# A nanobody on the C-terminal helix of a RelE toxin

The surface at issue is a mostly helical patch near the C-terminal end of the toxin RelE from Campylobacterota. Greasy side chains lie there among acidic and basic ones, and a neighbouring strand region adds an apolar edge. RelE toxins are best known for cutting messenger RNA on the ribosome. The binder is a nanobody, numbered sequentially along the chain shown, as is the target.

All structures and outcomes here are computed: each effect comes from a structure prediction model's view of the interface, and no experiment has confirmed any of them.

Target sequence: MKILYSGTFKKSAKKLSKHYKSFKKDLNLFITSLNDNPNQGTKLAQGLYKVRIKNSDNNKGKSAGYRIITYSIIEDEIFLVDIYSKSEMENISDVAIDMIVYEYKKG

Starting binder sequence: QVQLAESGGGLVQPGGSLRLSCSASGGLDYIYTMGWYRQAPGKQRELVASIDFDDPSKTNYADSVKGRFTISRDNVEKRVYLEMNNLKPEDTAVYYCNAKRVTSEYWGQGTQVTVSS

Backbone model:
């Protein structure tokens, strides 16, 4: 499984890691799970998924944890579009998703 | 937001030719592909041809139309064309223009193509 990260994902992850002590552990559990379950979460469009993962710094479970947008249209490859905390942001916009994935598709 | 309008359909005899045109307007940011689909009565809509929005050399065709149909794009006028040659009765369908973003896709109203003697 080849895992690619958008520039936006990397910036968002860096910010979250400064806010939440458990972030790197919680993210690593998700990354590891992709080998067994690459298309997890709620389907938003063809190849596009929203995954809910736990924020171990709070006790509210997955509903108040992180959200990861993934894109997978090439076999054995998954592109991590963005990540955010539900407590800090309600949703990422379709325009942002379209822009990030458009740049990925262009190469 | 994206509006697509097809033209060029009609009645043609087997072996004949038609050229379909699709004009696109509205917010076209981050459209990555445009194409043509068709649907015959009682059948599922199927891809006919697609073309990359930015690189017109990147095209894809259904096996049933390879060598007979050509998709192309006008960079300036935001138009996509389908040249249909050596038409067969099985090409009879409503042809739909399509444009795709990752999060959404858009369809025209369709244009009828009928291949009959």

In the starting model, binder Tyr30 and Tyr32 in CDR1 and Asp54 in CDR2 lay over the target's Tyr102 and its surroundings. In CDR3, Arg101, Val102 and Thr103 worked around target Asp98, with Val102 also reaching target Leu48, Tyr71 and Val101. This starting design was the first incumbent, and each trial below was compared with the incumbent of its moment.

## Trial 1: p.Tyr30Glu

Binder Tyr30, in CDR1, packed against target Asp98, Met99 and Tyr102. The mutation replaced its aromatic ring with a shorter, acidic side chain.

Carrying p.Tyr30Glu, the binder was predicted to bind far worse than the incumbent, which stayed in place. The model gave no reliable placement for Glu30. Repulsion between its negative charge and target Asp98 may have contributed.

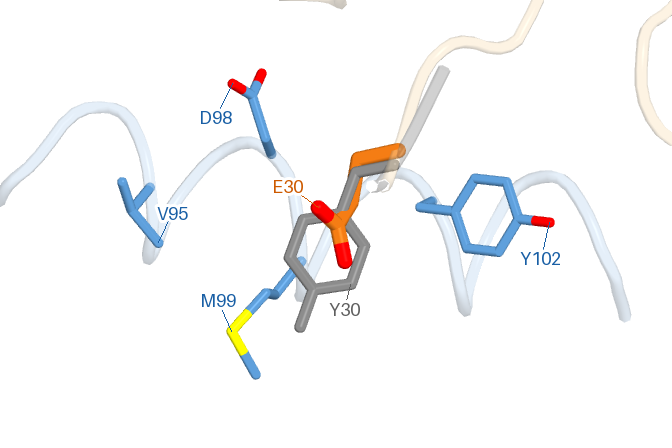
Close-up of p.Tyr30Glu near target Asp98, Met99 and Tyr102, with the old side chain gray, the new one orange and target residues blue. Each close-up shows one of several predicted models, with close polar atoms joined by dashes; the description keeps to bonds found in a majority of the models.

## Trial 2: p.Asp29Phe with p.Ile31Ser

These CDR1 mutations flanked Tyr30. Binder Asp29 had no steady contact with the target, and Ile31 only grazed target Tyr102.

For the double variant, predicted affinity for the target fell far below the incumbent's, and neither mutation was kept. No trustworthy pose emerged, so the contacts cannot explain the result. The pair may have disturbed the loop that presents Tyr30.

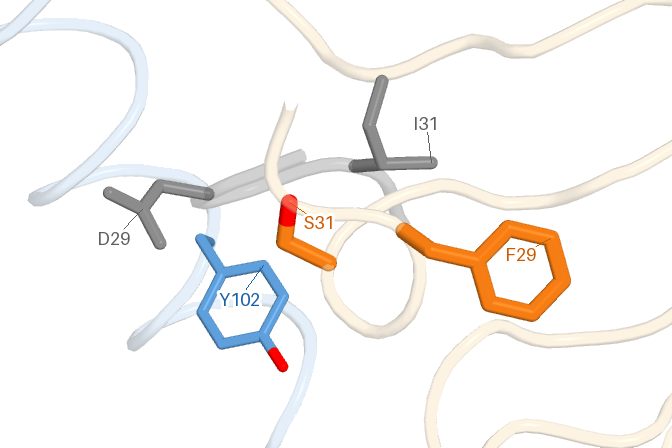
Close-up of p.Asp29Phe and p.Ile31Ser laid onto the earlier design's pose, with target Tyr102.

## Trial 3: p.Tyr30Val with p.Tyr32Trp

Both CDR1 tyrosines changed at once. Tyr30 packed on target Asp98, Met99 and Tyr102, while Tyr32 packed on target Tyr102 and Lys105.

The binder with both mutations was a much weaker predicted hit than the incumbent, which was retained. Neither new side chain was placed with confidence. Valine offers less surface than tyrosine and tryptophan more, so a poor fit at either position is possible, and the trial cannot separate them.

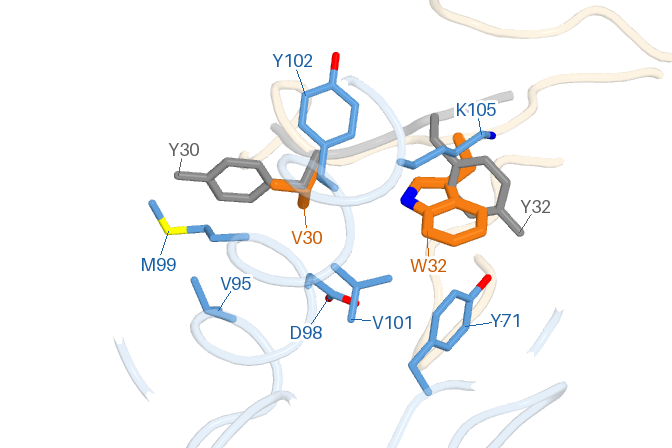
Close-up of p.Tyr30Val and p.Tyr32Trp, with target Asp98, Met99, Tyr102 and Lys105 among the residues drawn.

## Trial 4: p.Tyr32Leu

Here binder Tyr32 changed alone, exchanging an aromatic ring that touched target Tyr102 and Lys105 for a smaller, purely aliphatic side chain.

The predicted change in binding for p.Tyr32Leu was an increase, and the variant became the new incumbent. Leu32 still packed on target Tyr102 and Lys105, while binder Val102 gained contacts with target Ile97 and Asp98. The smaller side chain probably let the rest of the interface settle more closely.

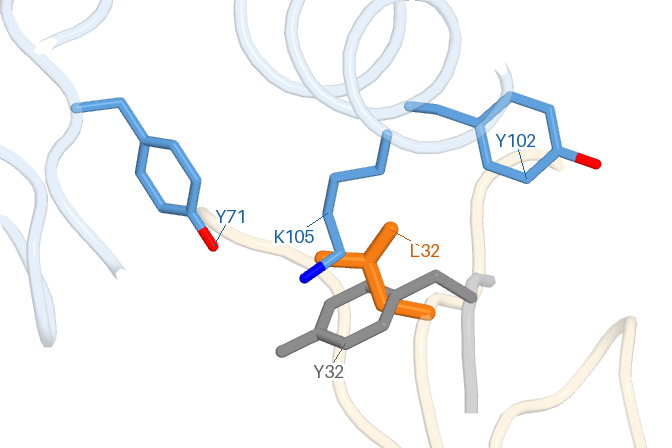
Close-up of p.Tyr32Leu beside target Tyr71, Tyr102 and Lys105.

## Trial 5: p.Tyr30Phe with p.Ile31Gln

Phenylalanine kept the ring of binder Tyr30 but removed its hydroxyl. Next to it, Ile31, which lightly touched target Tyr102, became polar glutamine.

Carrying both mutations, the binder was predicted to bind far worse than the incumbent, so Leu32 alone was carried forward. The model was unsure where the new residues sat. Loss of the hydroxyl or the new polarity at position 31 could be responsible, but the pair was not separated.

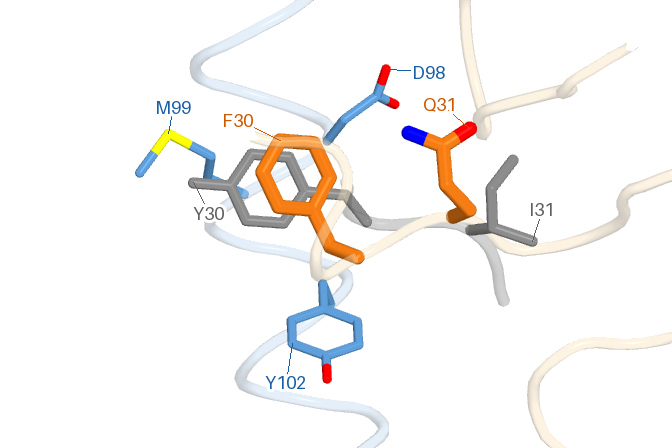
Close-up of p.Tyr30Phe and p.Ile31Gln near target Asp98, Met99 and Tyr102.

## Trial 6: p.Tyr30Arg

This mutation put a long, positively charged side chain where binder Tyr30 met target Asp98, Met99 and Tyr102.

For the p.Tyr30Arg variant, predicted affinity fell far below that of the incumbent, which stood. Yet Arg30 touched the same three target residues, and binder Asp52 gained a salt bridge with target Lys106. Against this, binder Asp54 no longer packed on target Tyr102, and Val102 lost target Ile97 and Asp98. Those losses point the right way but hardly account for so large a drop.

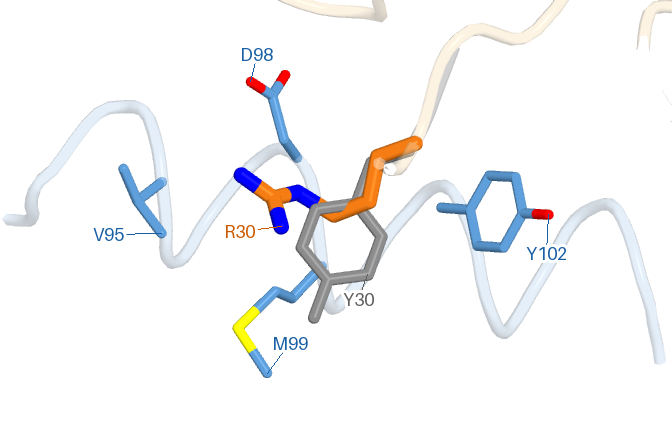
Close-up of p.Tyr30Arg with target Val95, Asp98, Met99 and Tyr102.

## Trial 7: p.Phe53Gln with p.Asp54Trp

Both mutations lay in CDR2. Binder Phe53 had no steady contact, while Asp54 hydrogen-bonded to target Tyr102 and packed against it.

The binder with this pair was a stronger predicted hit than the incumbent, and both mutations were carried forward. Trp54 packed on target Tyr102, Lys105 and Lys106, while Gln53 made only a faint contact with Tyr102. The broad aromatic surface of tryptophan probably outweighed the lost hydrogen bond, though Gln53's share is unknown.

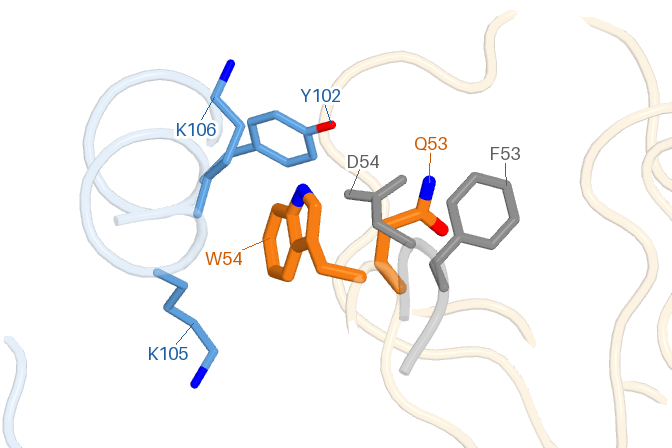
Close-up of p.Phe53Gln and p.Asp54Trp with target Tyr102, Lys105 and Lys106.

## Trial 8: p.Tyr30Asp with p.Thr103Gly

Binder Tyr30 still packed on target Asp98, Met99 and Tyr102. In CDR3, Thr103 packed on target Asp94, Ile97 and Asp98, and hydrogen-bonded to Asp98 through both backbone and side chain.

The predicted change in binding for the double mutation was a large decrease, and the incumbent held. No dependable pose was produced. Asp30 would bring negative charge towards target Asp98, and Gly103 has no side chain to offer; either could have hurt.

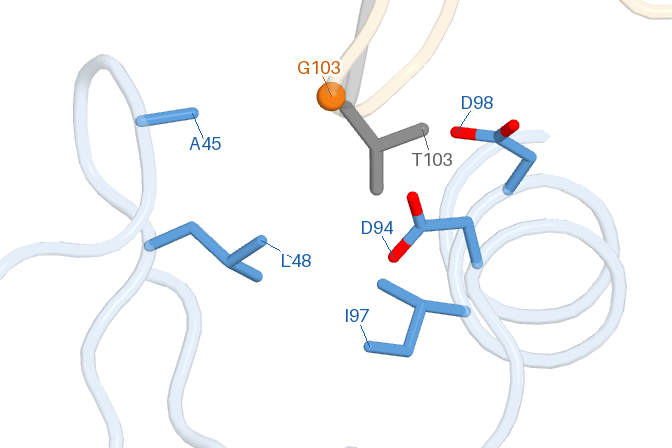
Close-up of p.Thr103Gly laid onto the earlier design's pose, with target Asp94, Ile97 and Asp98 among the residues drawn.

## Trial 9: p.Leu32Tyr with p.Trp54Asp

This trial restored the starting residues at two positions while keeping Gln53. Binder Leu32 packed on target Tyr102 and Lys105, and Trp54 on Tyr102, Lys105 and Lys106.

Carrying both reversions, the binder was predicted to bind worse than the incumbent, which kept Leu32 and Trp54. Tyr32 recovered the same two contacts, but Asp54 made only a hydrogen bond to target Tyr102, and binder Val102 lost target Ile97 and Asp98. Reduced packing is the likely reason.

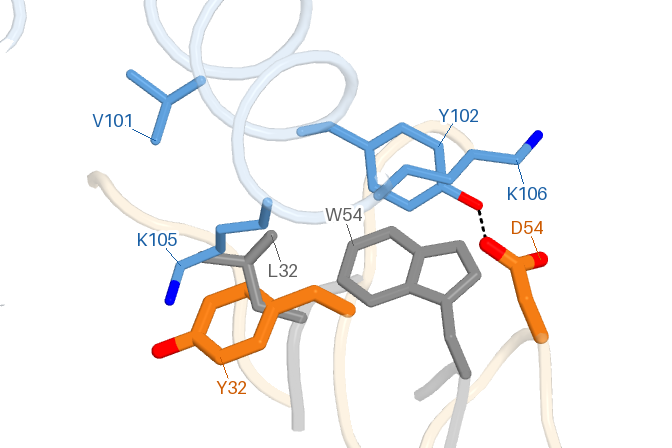
Close-up of p.Leu32Tyr and p.Trp54Asp with target Tyr102, Lys105 and Lys106.

## Trial 10: p.Tyr30Pro with p.Arg101Lys

Binder Tyr30 packed on target Asp98, Met99 and Tyr102, and Arg101 in CDR3 packed on Asp98. Proline is small and rigid; lysine preserves arginine's positive charge.

For this double variant, predicted affinity stayed about level with the incumbent's, and neither mutation was adopted. Pro30 lost target Tyr102, and binder Val102 lost target Ile97 and Asp98, but Lys101 formed a salt bridge with Asp98. That new charge pairing may have offset the lost packing.

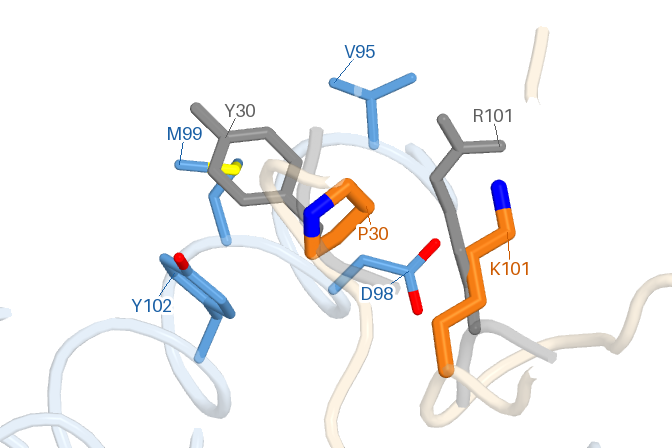
Close-up of p.Tyr30Pro and p.Arg101Lys with target Asp98, Met99 and Tyr102.

## Trial 11: p.Arg101Lys

The lysine was then tested alone, replacing binder Arg101 where it packed on target Asp98.

The binder with p.Arg101Lys was a predicted hit comparable to the incumbent, which was left unchanged. Lys101 still packed on target Asp98, although binder Val102 lost its backbone hydrogen bond to that residue. Retaining a positive charge beside an acidic residue probably explains the tolerance.

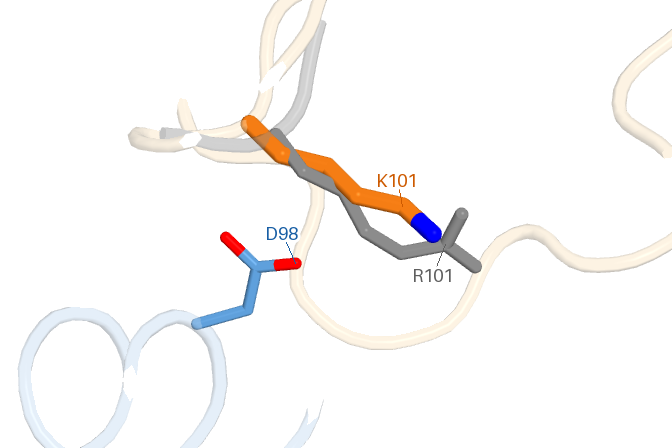
Close-up of p.Arg101Lys beside target Asp98.

## Trial 12: p.Thr103Val

Binder Thr103 packed on target Asp94, Ile97 and Asp98, with backbone and side-chain hydrogen bonds to Asp98. Valine has a similar size but no hydroxyl.

The predicted change in binding for p.Thr103Val was essentially nil, and Thr103 remained in the incumbent. Val103 kept target Asp94, Ile97 and the backbone hydrogen bond. Binder Arg101 gained a salt bridge with Asp98 and Ser104 hydrogen-bonded to it, while Val102 lost target Leu48. The new polar contacts probably compensated for the missing hydroxyl.

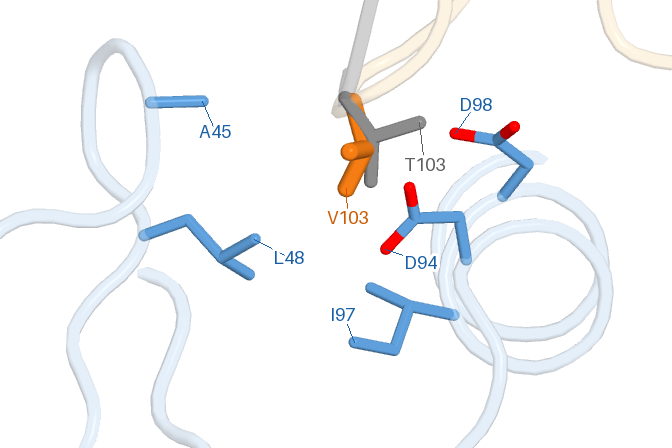
Close-up of p.Thr103Val with target Asp94, Ile97 and Asp98 among the residues drawn.

## Trial 13: p.Arg101Asn

This mutation replaced binder Arg101, packed on target Asp98, with a shorter, uncharged polar residue.

Carrying p.Arg101Asn, the binder was predicted to bind worse than the incumbent, so Arg101 stayed. Asn101 packed on target Asp98 and hydrogen-bonded to it, but binder Val102 lost its packing on Ile97 and Asp98. Loss of the positive charge facing an acidic residue is a plausible cause.

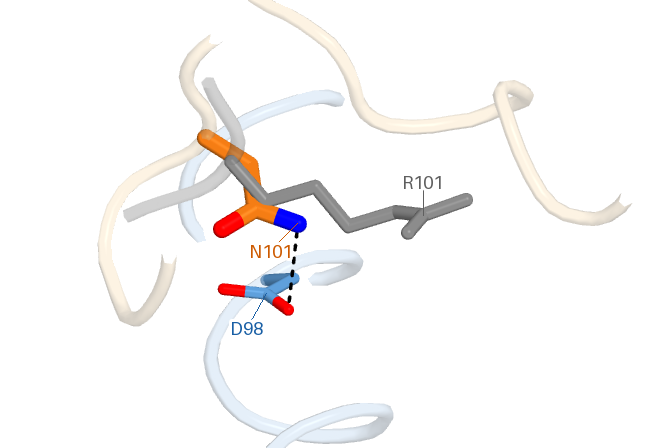
Close-up of p.Arg101Asn beside target Asp98.

## Trial 14: p.Val102Leu

Binder Val102 packed on target Leu48, Tyr71, Ile97, Asp98 and Val101, and its backbone hydrogen-bonded to Asp98. Leucine is longer but equally apolar.

For the p.Val102Leu variant, predicted affinity fell below the incumbent's, and valine was kept. Leu102 added target Ala45 and kept the backbone hydrogen bond, but gave up packing on Ile97 and Asp98. The extra length probably fitted this site less well.

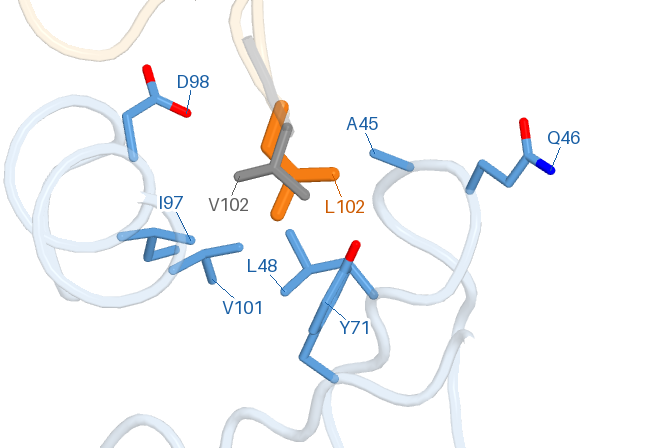
Close-up of p.Val102Leu with target Ala45, Leu48, Tyr71 and Val101 among the residues drawn.

## Trial 15: p.Tyr30Arg with p.Arg101Asn

Two earlier mutations were combined. Binder Tyr30 packed on target Asp98, Met99 and Tyr102, and Arg101 packed on Asp98.

The binder with both was a far weaker predicted hit than the incumbent, which remained. Neither residue received a reliable position, so contacts offer no explanation. The result does agree with the losses predicted for each mutation alone.

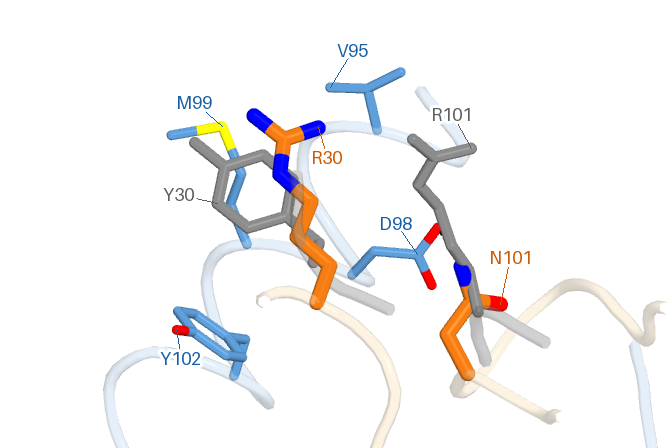
Close-up of p.Tyr30Arg and p.Arg101Asn with target Asp98, Met99 and Tyr102.

## Trial 16: p.Leu32Ile with p.Thr103Asn

Binder Leu32 packed on target Tyr102 and Lys105. Thr103 packed on target Asp94, Ile97 and Asp98, and hydrogen-bonded twice to Asp98.

The predicted change in binding for this pair was a large decrease, and neither mutation was kept. Ile32 touched only target Lys105. Asn103 hydrogen-bonded to Asp94 and, through its backbone, to Asp98, but packed only on Leu48. Binder Ser104 gained a hydrogen bond to Asp98, while Val102 lost Leu48 and its own backbone hydrogen bond. Lost apolar packing probably mattered, though blame cannot be divided.

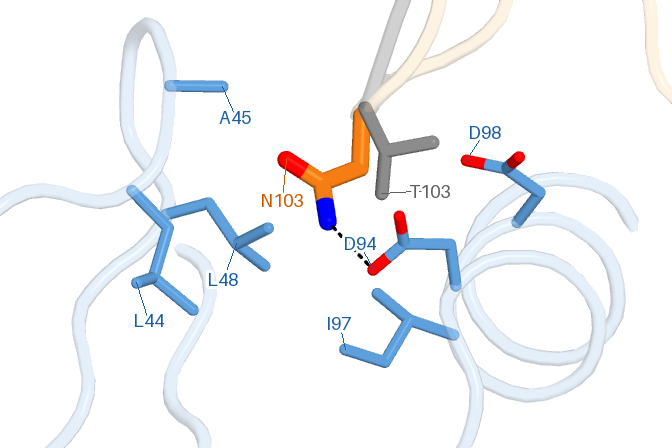
Close-up of p.Thr103Asn with target Leu48, Asp94, Ile97 and Asp98 among the residues drawn.

## Trial 17: p.Arg101Lys with p.Val102Thr

Lysine returned at binder position 101, which packed on target Asp98. Beside it, Val102, which packed on target Leu48, Tyr71, Ile97, Asp98 and Val101, became threonine, similar in size but more polar.

Carrying both mutations, the binder was predicted to bind better than the incumbent, and it took over that role. Lys101 still packed on target Asp98. Thr102 kept Leu48, Tyr71, Val101 and the backbone hydrogen bond to Asp98, but no longer packed on Ile97 or Asp98. The contacts therefore do not explain the gain. Since lysine alone had been neutral, Thr102 or the combination is the likelier source.

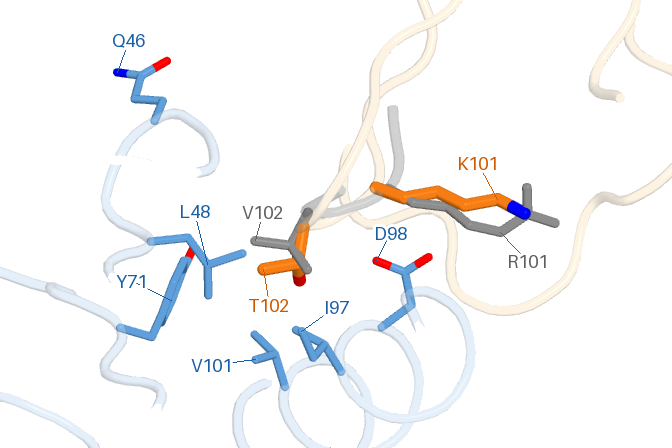
Close-up of p.Arg101Lys and p.Val102Thr with target Leu48, Tyr71, Asp98 and Val101 among the residues drawn.

## Trial 18: p.Tyr30Asn with p.Thr102Asn

Asparagine replaced binder Tyr30, which packed on target Asp98, Met99 and Tyr102, and Thr102, which packed on Leu48, Tyr71 and Val101 and made a backbone hydrogen bond to Asp98.

For the double variant, predicted affinity fell far below the incumbent's, and neither mutation was carried forward. The model could not place them convincingly. Asparagine is a poor substitute for tyrosine's ring and puts a more polar group near apolar Leu48 and Val101, but the two effects remain entangled.

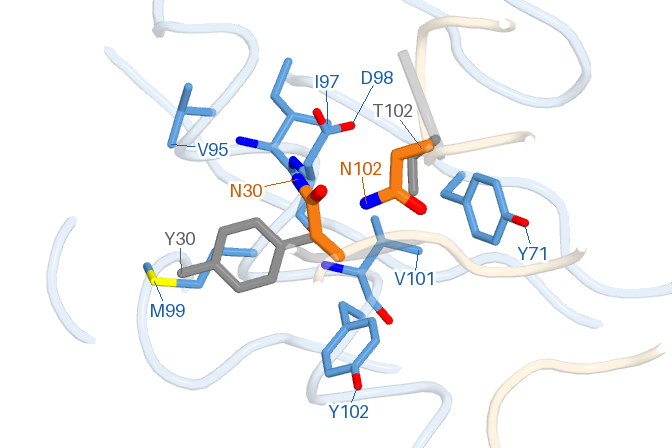
Close-up of p.Tyr30Asn and p.Thr102Asn laid onto the earlier design's pose, with target Leu-free surroundings including Tyr71, Asp98, Met99 and Tyr102.

## Trial 19: p.Thr102Leu

Leucine was tried again at binder position 102, now replacing threonine, which packed on target Leu48, Tyr71 and Val101 and hydrogen-bonded through its backbone to Asp98.

The binder with p.Thr102Leu was a weaker predicted hit than the incumbent, so Thr102 stayed. Leu102 kept all three packing contacts but lost the backbone hydrogen bond. As with valine's replacement, the bulkier side chain probably suited the site less well.

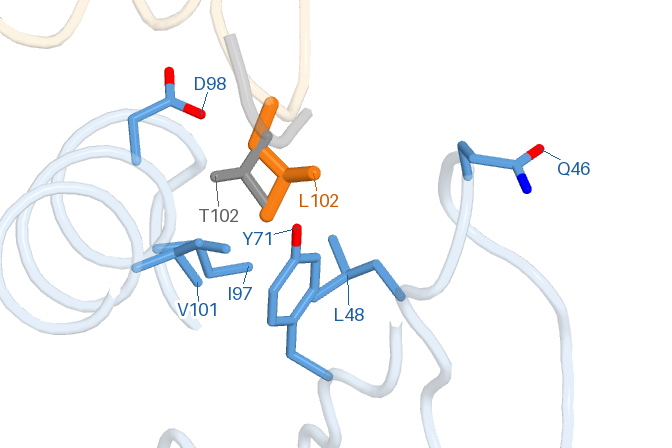
Close-up of p.Thr102Leu with target Leu48, Tyr71, Asp98 and Val101 among the residues drawn.

## The final design and what the target wants

The best design overall was the incumbent from Trial 17, carrying p.Tyr32Leu, p.Phe53Gln, p.Asp54Trp, p.Arg101Lys and p.Val102Thr. It was predicted to bind far better than the starting design, with a confidently modelled interface.

Final binder sequence: QVQLAESGGGLVQPGGSLRLSCSASGGLDYILTMGWYRQAPGKQRELVASIDQWDPSKTNYADSVKGRFTISRDNVEKRVYLEMNNLKPEDTAVYYCNAKKTTSEYWGQGTQVTVSS

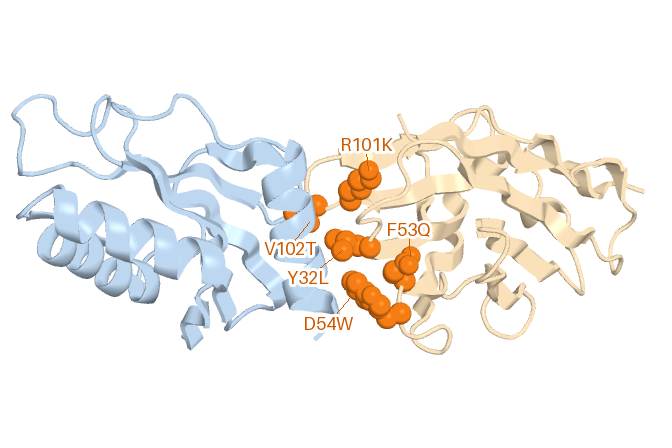
The whole final complex, with the target pale blue, the binder pale orange and the side chains that differ from the start shown as orange spheres.

The predictions favor a binder that covers target Tyr102 and its neighbouring lysines with apolar and aromatic surface while keeping a positive charge near Asp98. At binder position 30, tyrosine is the safest choice: glutamate and arginine each did badly alone, and most paired replacements failed too. Proline was tolerated alongside Lys101, so an aromatic ring is not strictly required. Position 32 favors leucine over tyrosine; the poor results with tryptophan and isoleucine came in pairs and are less certain.

At position 54, tryptophan's broad packing is favored over aspartate, although it arrived with Gln53 and was reversed only together with Leu32. Position 101 wants a positive charge, from arginine or lysine, rather than asparagine. Position 102 favors compact threonine or valine; leucine lowered the prediction in both backgrounds. Position 103 accepts threonine or valine, while glycine and asparagine appeared only in failed pairs. Changes at positions 29 and 31 also deserve caution, since the pairs containing them fared badly despite those residues' scant contact with the target.